Antibody substitutions against the ThaH carrier domain

Target, the carrier domain of the polyketide synthase ThaH from Burkholderia thailandensis: GLVGGLEGEVLALWRETLKVGDIGPTDGFFDAGGDSILAVALAARIEQRFGVTFSATTLFKYACVRDIAGYIASAE

Starting antibody Fv: VH: QVQLQQPGAELVKPGASVRLSCKASGYTFTSKNIYWVRQRPGQGLQSIGGINPKFGATNFNERFKTKATLTVDKSSSIAYLQLNSLTSEDSAVYYCTRGRYTYYGLLYTYWGQGTLVTVSA VL: DIQMTQTTSSLSASLGDRVTISCRASQDIDGYLNWYQQKPDGTVKLLIYYASSLHSGVSSRFSGSGSGTDYSLTIKNLEQEDIATYFCQQKFPYLGTFGGGTKLEIK

Computed backbone of the complex, before any changes:
């Protein structure tokens, strides 16, 4: 089924960035095939979509869709 | 104290373009996205798209990709919606709204008063 | 491509009544549904998010419920200020889609 809310929006950006379809909200970015180049790309997409400060180093701390969603929501 | 100020009305001719303004105040303009929503007479609300004021990045509802252009002026804290090649079908009230992301998604929590665009020969 | 249907386009009720406004999604939206109020003068405000969570500053006379594809907004003890059009909105994909609205009038 669809994943809704902020997790769903973040998951869509992940799937576009990693080119994978079978990933859940608790899967780690680097465990799912991410690397430092993809981390920069994902961070830029997050920053541009949601209007929050987000870098590749932020992604090391918030390494799954659920944690990223929590970060974005708390940045309000 | 967040406010989004829009002009009340615009009268335009078919085939022309119009640029609608949304003046933001009461917060750091570049910290939140601005979204635009349309309501044609007697009809429901339609999301047009949104813009990230810091980077200028936009997202559009598919049906508005060629009709609408979104821009900002960071120094003036103004978001703009430009509508091109106007027809009578574009006559509507156009709202700007500031989005707030929660864990459960985007909420349109602050709304401008809307601009009535009338396209008339 | 999720369509939102508000079958009742117009509803009349008396002051003090309890009214329920329905909204149906074309597929399961797992509670990701908001309700907005548009007053006759055109002002719009958020009432309910995530099907049942009351937005800050909104009267507790408003409540939301539902799951899956079927959702509703309930207004208790109807007041004159509740004259408005009520829109549901699903949040799939990013911008979501709105229902057609239900106009509430007081007899």
């Amino acid at each position: 089924g669809l994943v809704g809310g902020l997790e769903g929006e973040v998951l869509a950006l992940w799937r576009e960035t990693l080119k994978v379809g079978d990933i859940g909200p608790t899967d780690g970015f680097f465990d799912a095939g991410g690397d430092s180049i993809l981390a920069v790309a994902l961070a830029a997409r997050i920053e541009q979509r949601f209007g929050v400060t987000f870098s590749a180093t932020t992604l090391f701390k918030y390494a799954c869709v659920r944690d990223i969603a929590g970060y974005i929501a708390s940045a309000e | 104290q967040v406010q989004l100020q829009q002009p009340g009305a615009e009268l335009v001719k078919p085939g022309a373009s119009v640029r609608l303004s949304c003046k933001a105040s009461g917060y750091t303009f570049t910290s939140k996205n601005i979204y635009w929503v349309r309501q044609r007479p007697g009809q429901g609300l339609q999301s047009i798209g949104g813009i990230n004021p810091k980077f200028g990045a936009t997202n559009f509802n598919e049906r508005f990709k060629t009709k609408a252009t979104l821009t900002v002026d960071k120094s003036s804290s103004i978001a703009y919606l430009q509508l091109n090649s106007l027809t009578s079908e574009d006559s509507a009230v156009y709202y700007c709204t500031r989005g707030r992301y929660t864990y459960y998604g985007l909420l349109y929590t602050y709304w401008g008063q809307g601009t009535l665009v009338t396209v008339s020969a | 491509d999720i369509q939102m249907t508000q079958t009742t386009s117009s509803l009349s009720a008396s002051l003090g009544d309890r009214v329920t406004i329905s909204c149906r999604a074309s597929q399961d939206i797992d509670g990701y549904l908001n309700w907005y109020q548009q007053k006759p003068d055109g002002t719009v405000k958020l009432l309910i998010y995530y099907a049942s969570s009351l937005h800050s500053g909104v009267s507790s006379r408003f409540s939301g419920s539902g799951s899956g594809t079927d959702y509703s907004l309930t207004i208790k003890n109807l007041e004159q200020e509740d004259i408005a059009t009520y829109f549901c909105q699903q949040k799939f994909p990013y911008l979501g889609t709105f229902g057609g609205g239900t106009k509430l009038e007081i007899k």

The site combined the target's glycine-rich N-terminal loop (L2 to G5), neighboring helical surfaces (L6 to E9, E47 to F50, A69 and I72) and the terminal E76. Antibody residues are marked HC (heavy chain) or LC (light chain), and unmarked residues belong to the target. Numbering is sequential along each chain. Every structure and binding effect described here was predicted by computation, not measured. Each step modified the best design so far, called the template.

In step 1, what HC Y35W did, basically, was leave predicted binding as it was. The CDR-H1 tyrosine had grazed R49, whereas tryptophan found no steady contact. LC K91 gained a backbone hydrogen bond with G5, perhaps offsetting losses that included the bond from HC Y101 to E9. The template was unchanged.

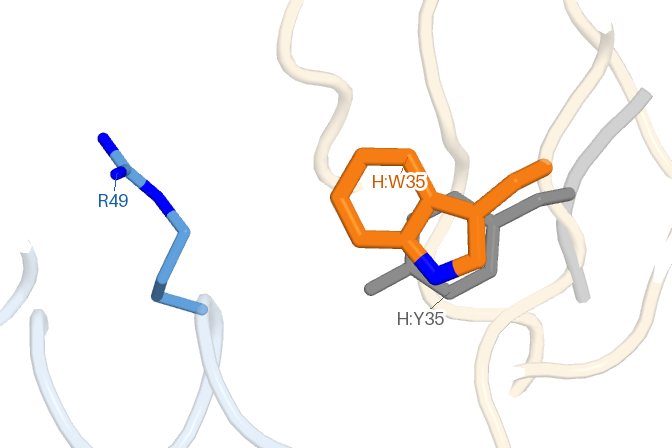
HC Y35W near R49, with the old side chain gray, the new one orange and the target blue. Here and below, any dashes link polar atoms that lie close in one sampled model; the text counts only contacts that most of the models share.

In step 2, HC K32Y, HC F55T and HC Y103R, spread across the heavy-chain CDRs, strongly disfavored predicted binding. HC K32 had formed a salt bridge with E76, HC F55 had rested against E47 and Q48, and HC Y103 had hydrogen-bonded to L6 and E7. The variant could not be placed reliably and was dropped.

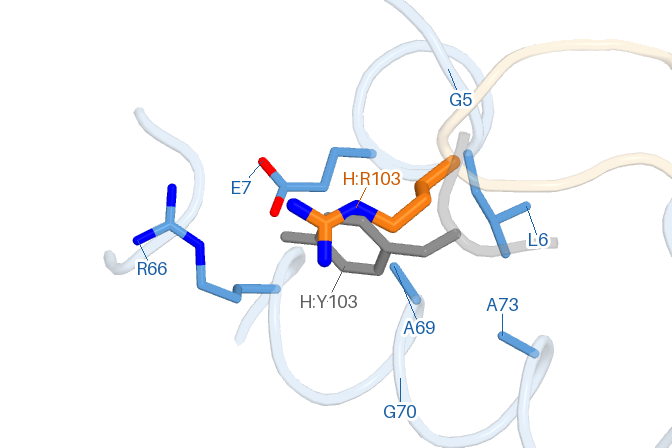
HC Y103R overlaid on the template's pose, near L6, E7, R66 and A69.

Step 3, HC K32Y alone, was logged with a prediction of far looser binding than the template's. No dependable pose emerged. Tyrosine lacks the charge that paired this CDR-H1 lysine with E76, and its ring may also have fitted poorly. Lysine stayed.

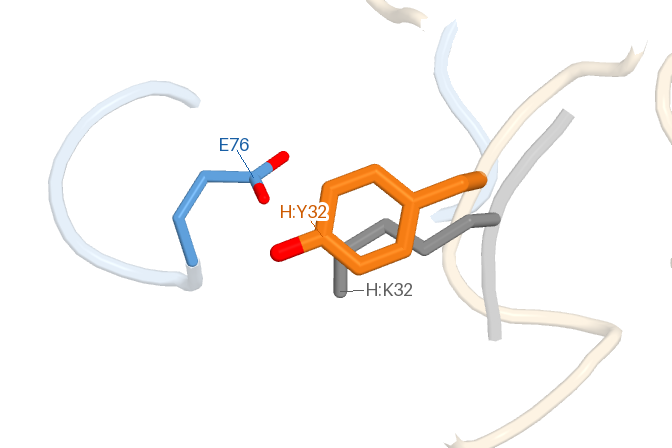
HC K32Y overlaid on the template's pose, near E76.

When HC K32Y and LC Y94W were applied in step 4, binding was predicted to weaken sharply. LC Y94 in CDR-L3 had lain against E9 and R49, and the new pose was uncertain. Since HC K32Y was damaging alone, the discarded pair said little about tryptophan.

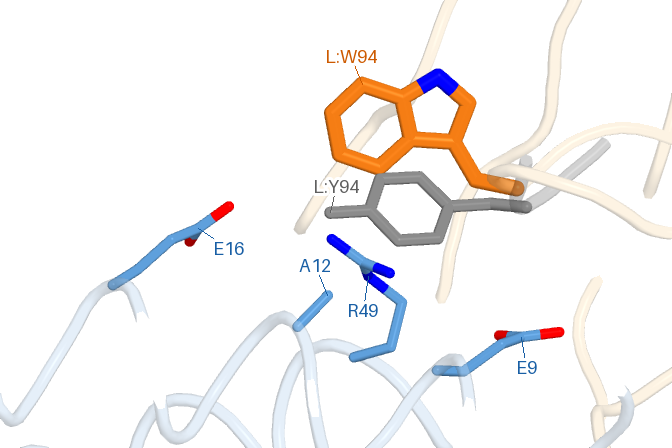
LC Y94W overlaid on the template's pose, near E9, A12, E16 and R49.

What LC Y32K did in step 5 was reduce predicted binding. The CDR-L1 ring had covered G4 and G5, and the lysine variant had no reliable placement. Glycines expose their backbone, which probably suits a flat ring better than a flexible, charged chain. Tyrosine was retained.

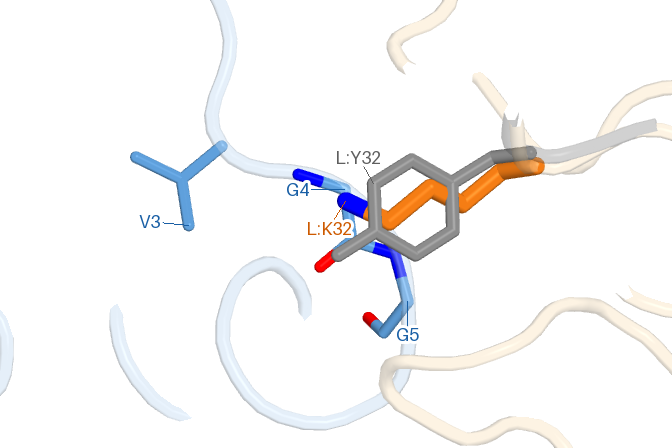
LC Y32K overlaid on the template's pose, near V3, G4 and G5.

In step 6, HC S31N and HC N33Y within CDR-H1 strongly disfavored modelled binding. HC S31 had brushed G51, and HC N33 had hydrogen-bonded to the R49 backbone. Tyrosine may have been too bulky there, but no trustworthy pose was available to check. Neither substitution was kept.

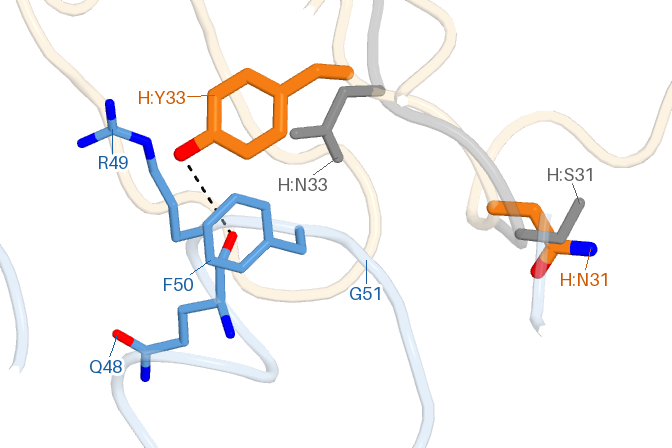
HC N33Y and HC S31N near Q48, R49, F50 and G51.

Step 7, HC N33L, gave a variant predicted to bind far more tightly than the template. Leucine gave up the hydrogen bond to the R49 backbone and settled against F50, while HC K32 stopped packing against E76. Burying a hydrophobic side chain beside the phenyl ring apparently outweighed those losses. This became the template.

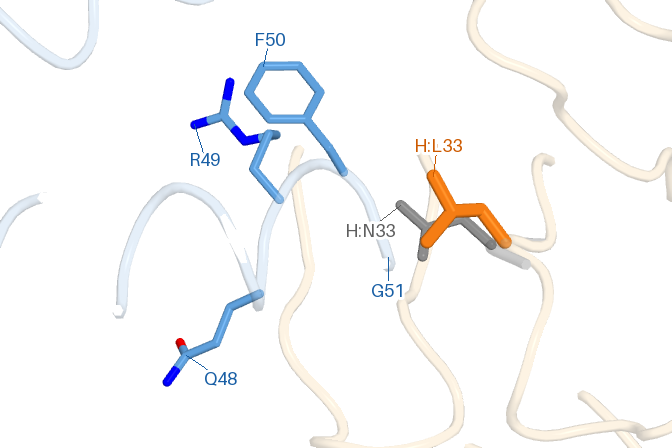
HC N33L near Q48, R49, F50 and G51.

When HC Y101P, HC T102I and LC P93E were applied in step 8, binding was predicted to strengthen. In CDR-H3, HC Y101 had contacted L6, E9 and F50, with a hydrogen bond to E9, whereas proline leaned on I72. HC I102 only skimmed L6 and A73, as threonine had, and LC position 93 still made no steady contact. Nearby, LC F92 gained a backbone hydrogen bond with G5, and LC Y94 reached F50. Proline may have stiffened its loop and made room for CDR-L3, but no substitution was isolated. All three were carried forward.

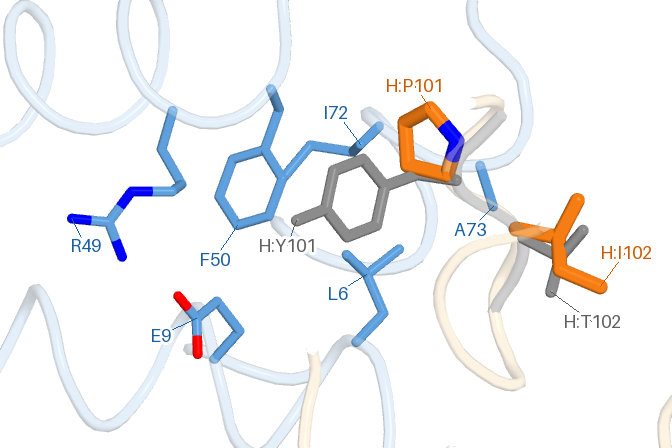
HC Y101P and HC T102I near L6, E9, F50, I72 and A73.

What HC N52D and LC Y94M did in step 9 was greatly reduce predicted binding. HC N52 in CDR-H2 had hydrogen-bonded to the backbone of E47 and Q48, and LC Y94 had pressed against E9 and F50. Aspartate lacks the amide's donor group and might be repelled by E47, while methionine lacks the ring. Either could explain the unresolved pose, and the template stood.

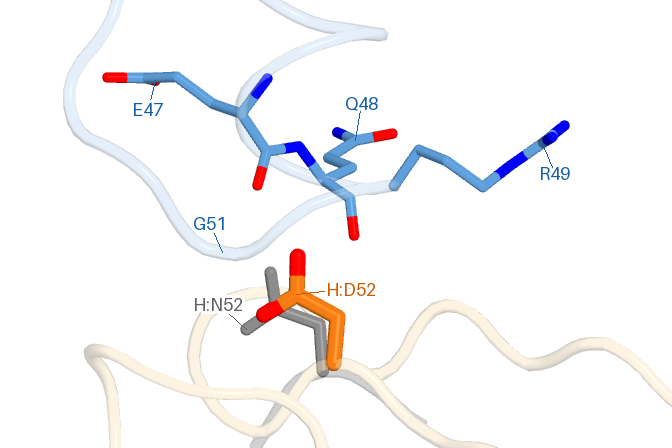
HC N52D near E47, Q48, R49 and G51.

In step 10, HC Y35L within CDR-H1 strongly disfavored computed binding. No pose was convincing, and the loss of a faint contact with R49 hardly explained that. Since tryptophan had been tolerated, a large aromatic residue may support the surrounding loops. Tyrosine stayed.

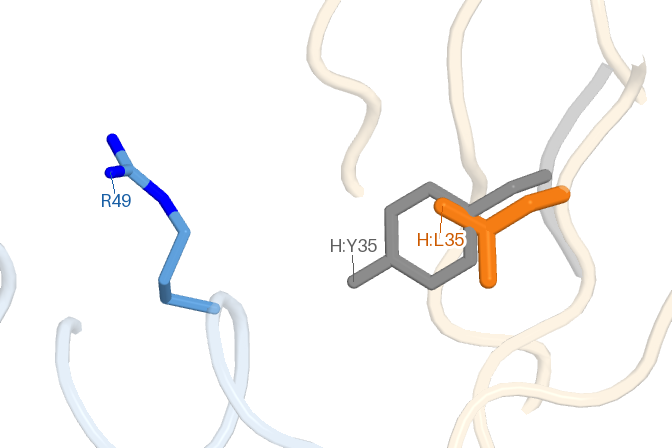
HC Y35L near R49.

Step 11, LC D30N with LC K91S, gave a variant predicted to bind more tightly than the template. LC position 30 in CDR-L1 had no steady contact before or after, and LC position 91 in CDR-L3 still only grazed G5. Each substitution removed a charge, but the contacts did not explain the gain. Both entered the template.

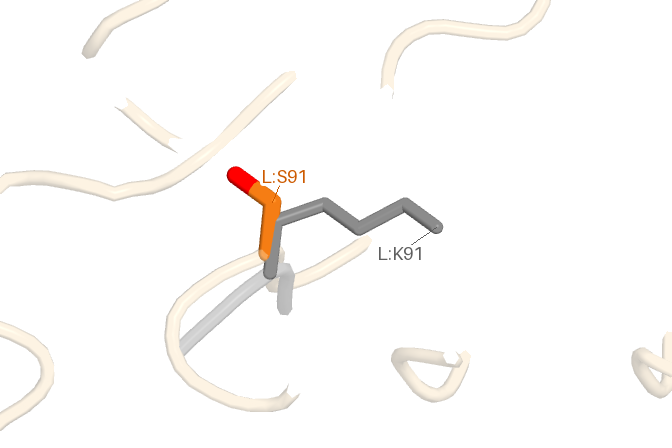
Close-up of LC K91S, with no target residue near enough to draw.

When HC S31T and LC F92Y were applied in step 12, predicted binding persisted about unchanged. Threonine brushed G51 as serine had. LC Y92 kept its packing with G4 and backbone bond with G5 but released L2 and V3. Elsewhere, HC P101 shifted from I72 to F50, and HC K32 recovered a salt bridge with E76 that the template had lost. These changes may have cancelled out, and the pair was not adopted.

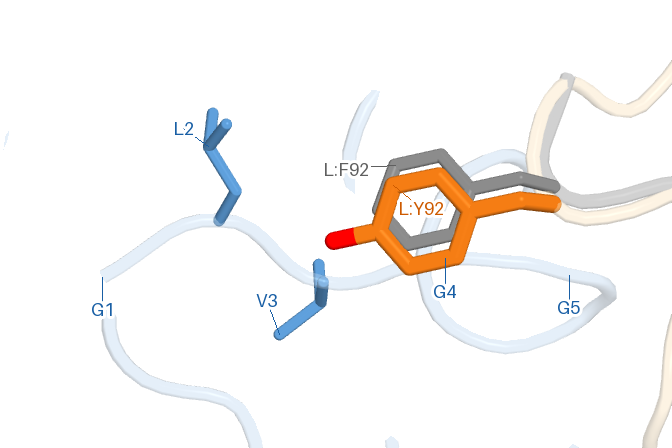
LC F92Y beside target residues G1 to G5.

What HC L33A, HC F55Y and HC I102D did in step 13 was cut predicted binding severely. Alanine no longer reached F50, although HC P101 now did. HC Y55 kept its packing and added a hydrogen bond to E47, and HC D102 placed a charge near the nonpolar L6 and A73. Lost leucine packing and a poorly accommodated charge plausibly outweighed the new bond. The variant was dropped.

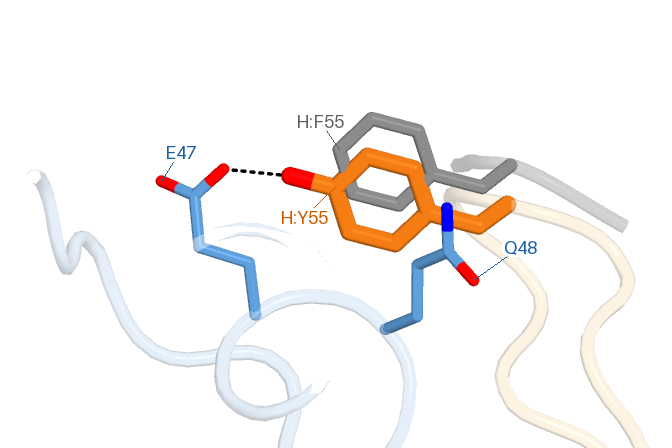
HC F55Y near E47 and Q48.

In step 14, HC N52S, HC I102T and LC Y32D together strongly disfavored modelled binding. They removed the amide bonded to E47 and Q48, the isoleucine near L6 and A73, and the ring over G4 and G5. With no reliable pose, their contributions could not be separated. The template was retained.

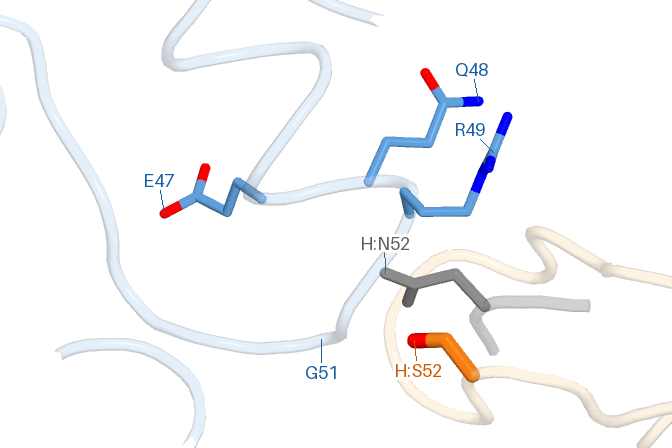
HC N52S near E47, Q48, R49 and G51.

Step 15, combining HC Y35F, HC K54R and HC P101Y, gave a variant predicted to bind more loosely than the template. HC F35 lost the light touch on R49, while HC R54 in CDR-H2 turned a marginal contact with E47 into a salt bridge. HC Y101 recovered its former contacts with L6, E9 and F50, and HC L33 reached G51, but LC Y94 lost F50. This mirrored step 8 and suggested that the two tyrosines compete for F50. None was kept.

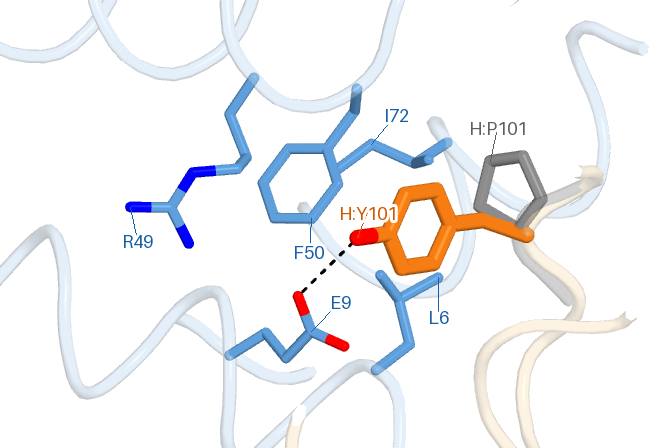
HC P101Y near L6, E9, F50 and I72.

When HC N59V and LC Y32S were applied in step 16, binding was predicted to weaken greatly. In CDR-H2, valine lay against R49 as asparagine had, but LC S32 lost G4 and G5. The missing ring seemed the likelier cause, in line with step 5, although valine could have contributed. The template stayed.

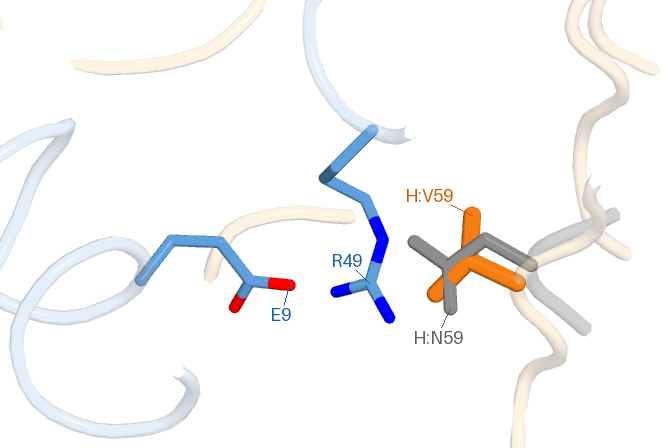
HC N59V near E9 and R49.

The best design was the template from step 11, predicted to bind far better than the start. It carried HC N33L, HC Y101P, HC T102I, LC D30N, LC K91S and LC P93E.

Final sequence: VH: QVQLQQPGAELVKPGASVRLSCKASGYTFTSKLIYWVRQRPGQGLQSIGGINPKFGATNFNERFKTKATLTVDKSSSIAYLQLNSLTSEDSAVYYCTRGRPIYYGLLYTYWGQGTLVTVSA VL: DIQMTQTTSSLSASLGDRVTISCRASQDINGYLNWYQQKPDGTVKLLIYYASSLHSGVSSRFSGSGSGTDYSLTIKNLEQEDIATYFCQQSFEYLGTFGGGTKLEIK

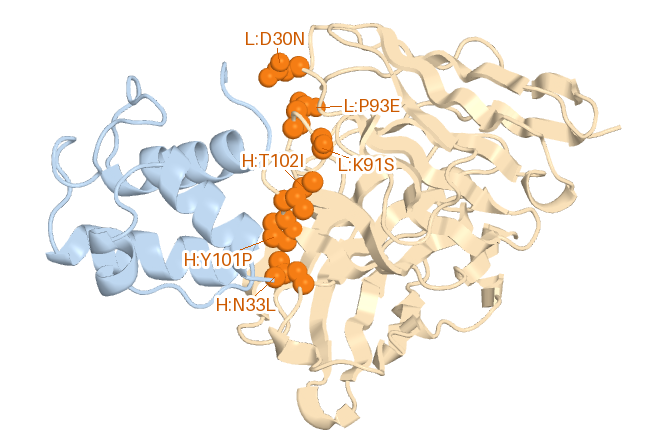
The final complex, with the target pale blue, the binder pale orange and side chains that differ from the start as orange spheres.

The predictions favored hydrophobic cover for F50, most clearly a medium-sized aliphatic residue such as HC L33, the only gain traced to a single substitution. They also favored a compact HC P101 against I72 with LC Y94 against E9 and F50, and neutral LC N30 and LC S91, though only as parts of combinations. Aromatic LC Y32 and LC F92 covered the glycine-rich loop. HC N52 supplied an amide to the backbone of E47 and Q48, with the HC F55 ring alongside. HC Y103 held L6, E7 and A69, and HC R100 paired with E76, although neither was tested alone.

The single substitutions to avoid were tyrosine at HC 32, leucine at HC 35 and lysine at LC 32. Combined substitutions also cautioned against alanine or tyrosine at HC 33, replacing HC N52, and small polar residues at LC 32. An added hydrogen bond or salt bridge to E47 did not rescue predicted binding in variants that lost packing elsewhere.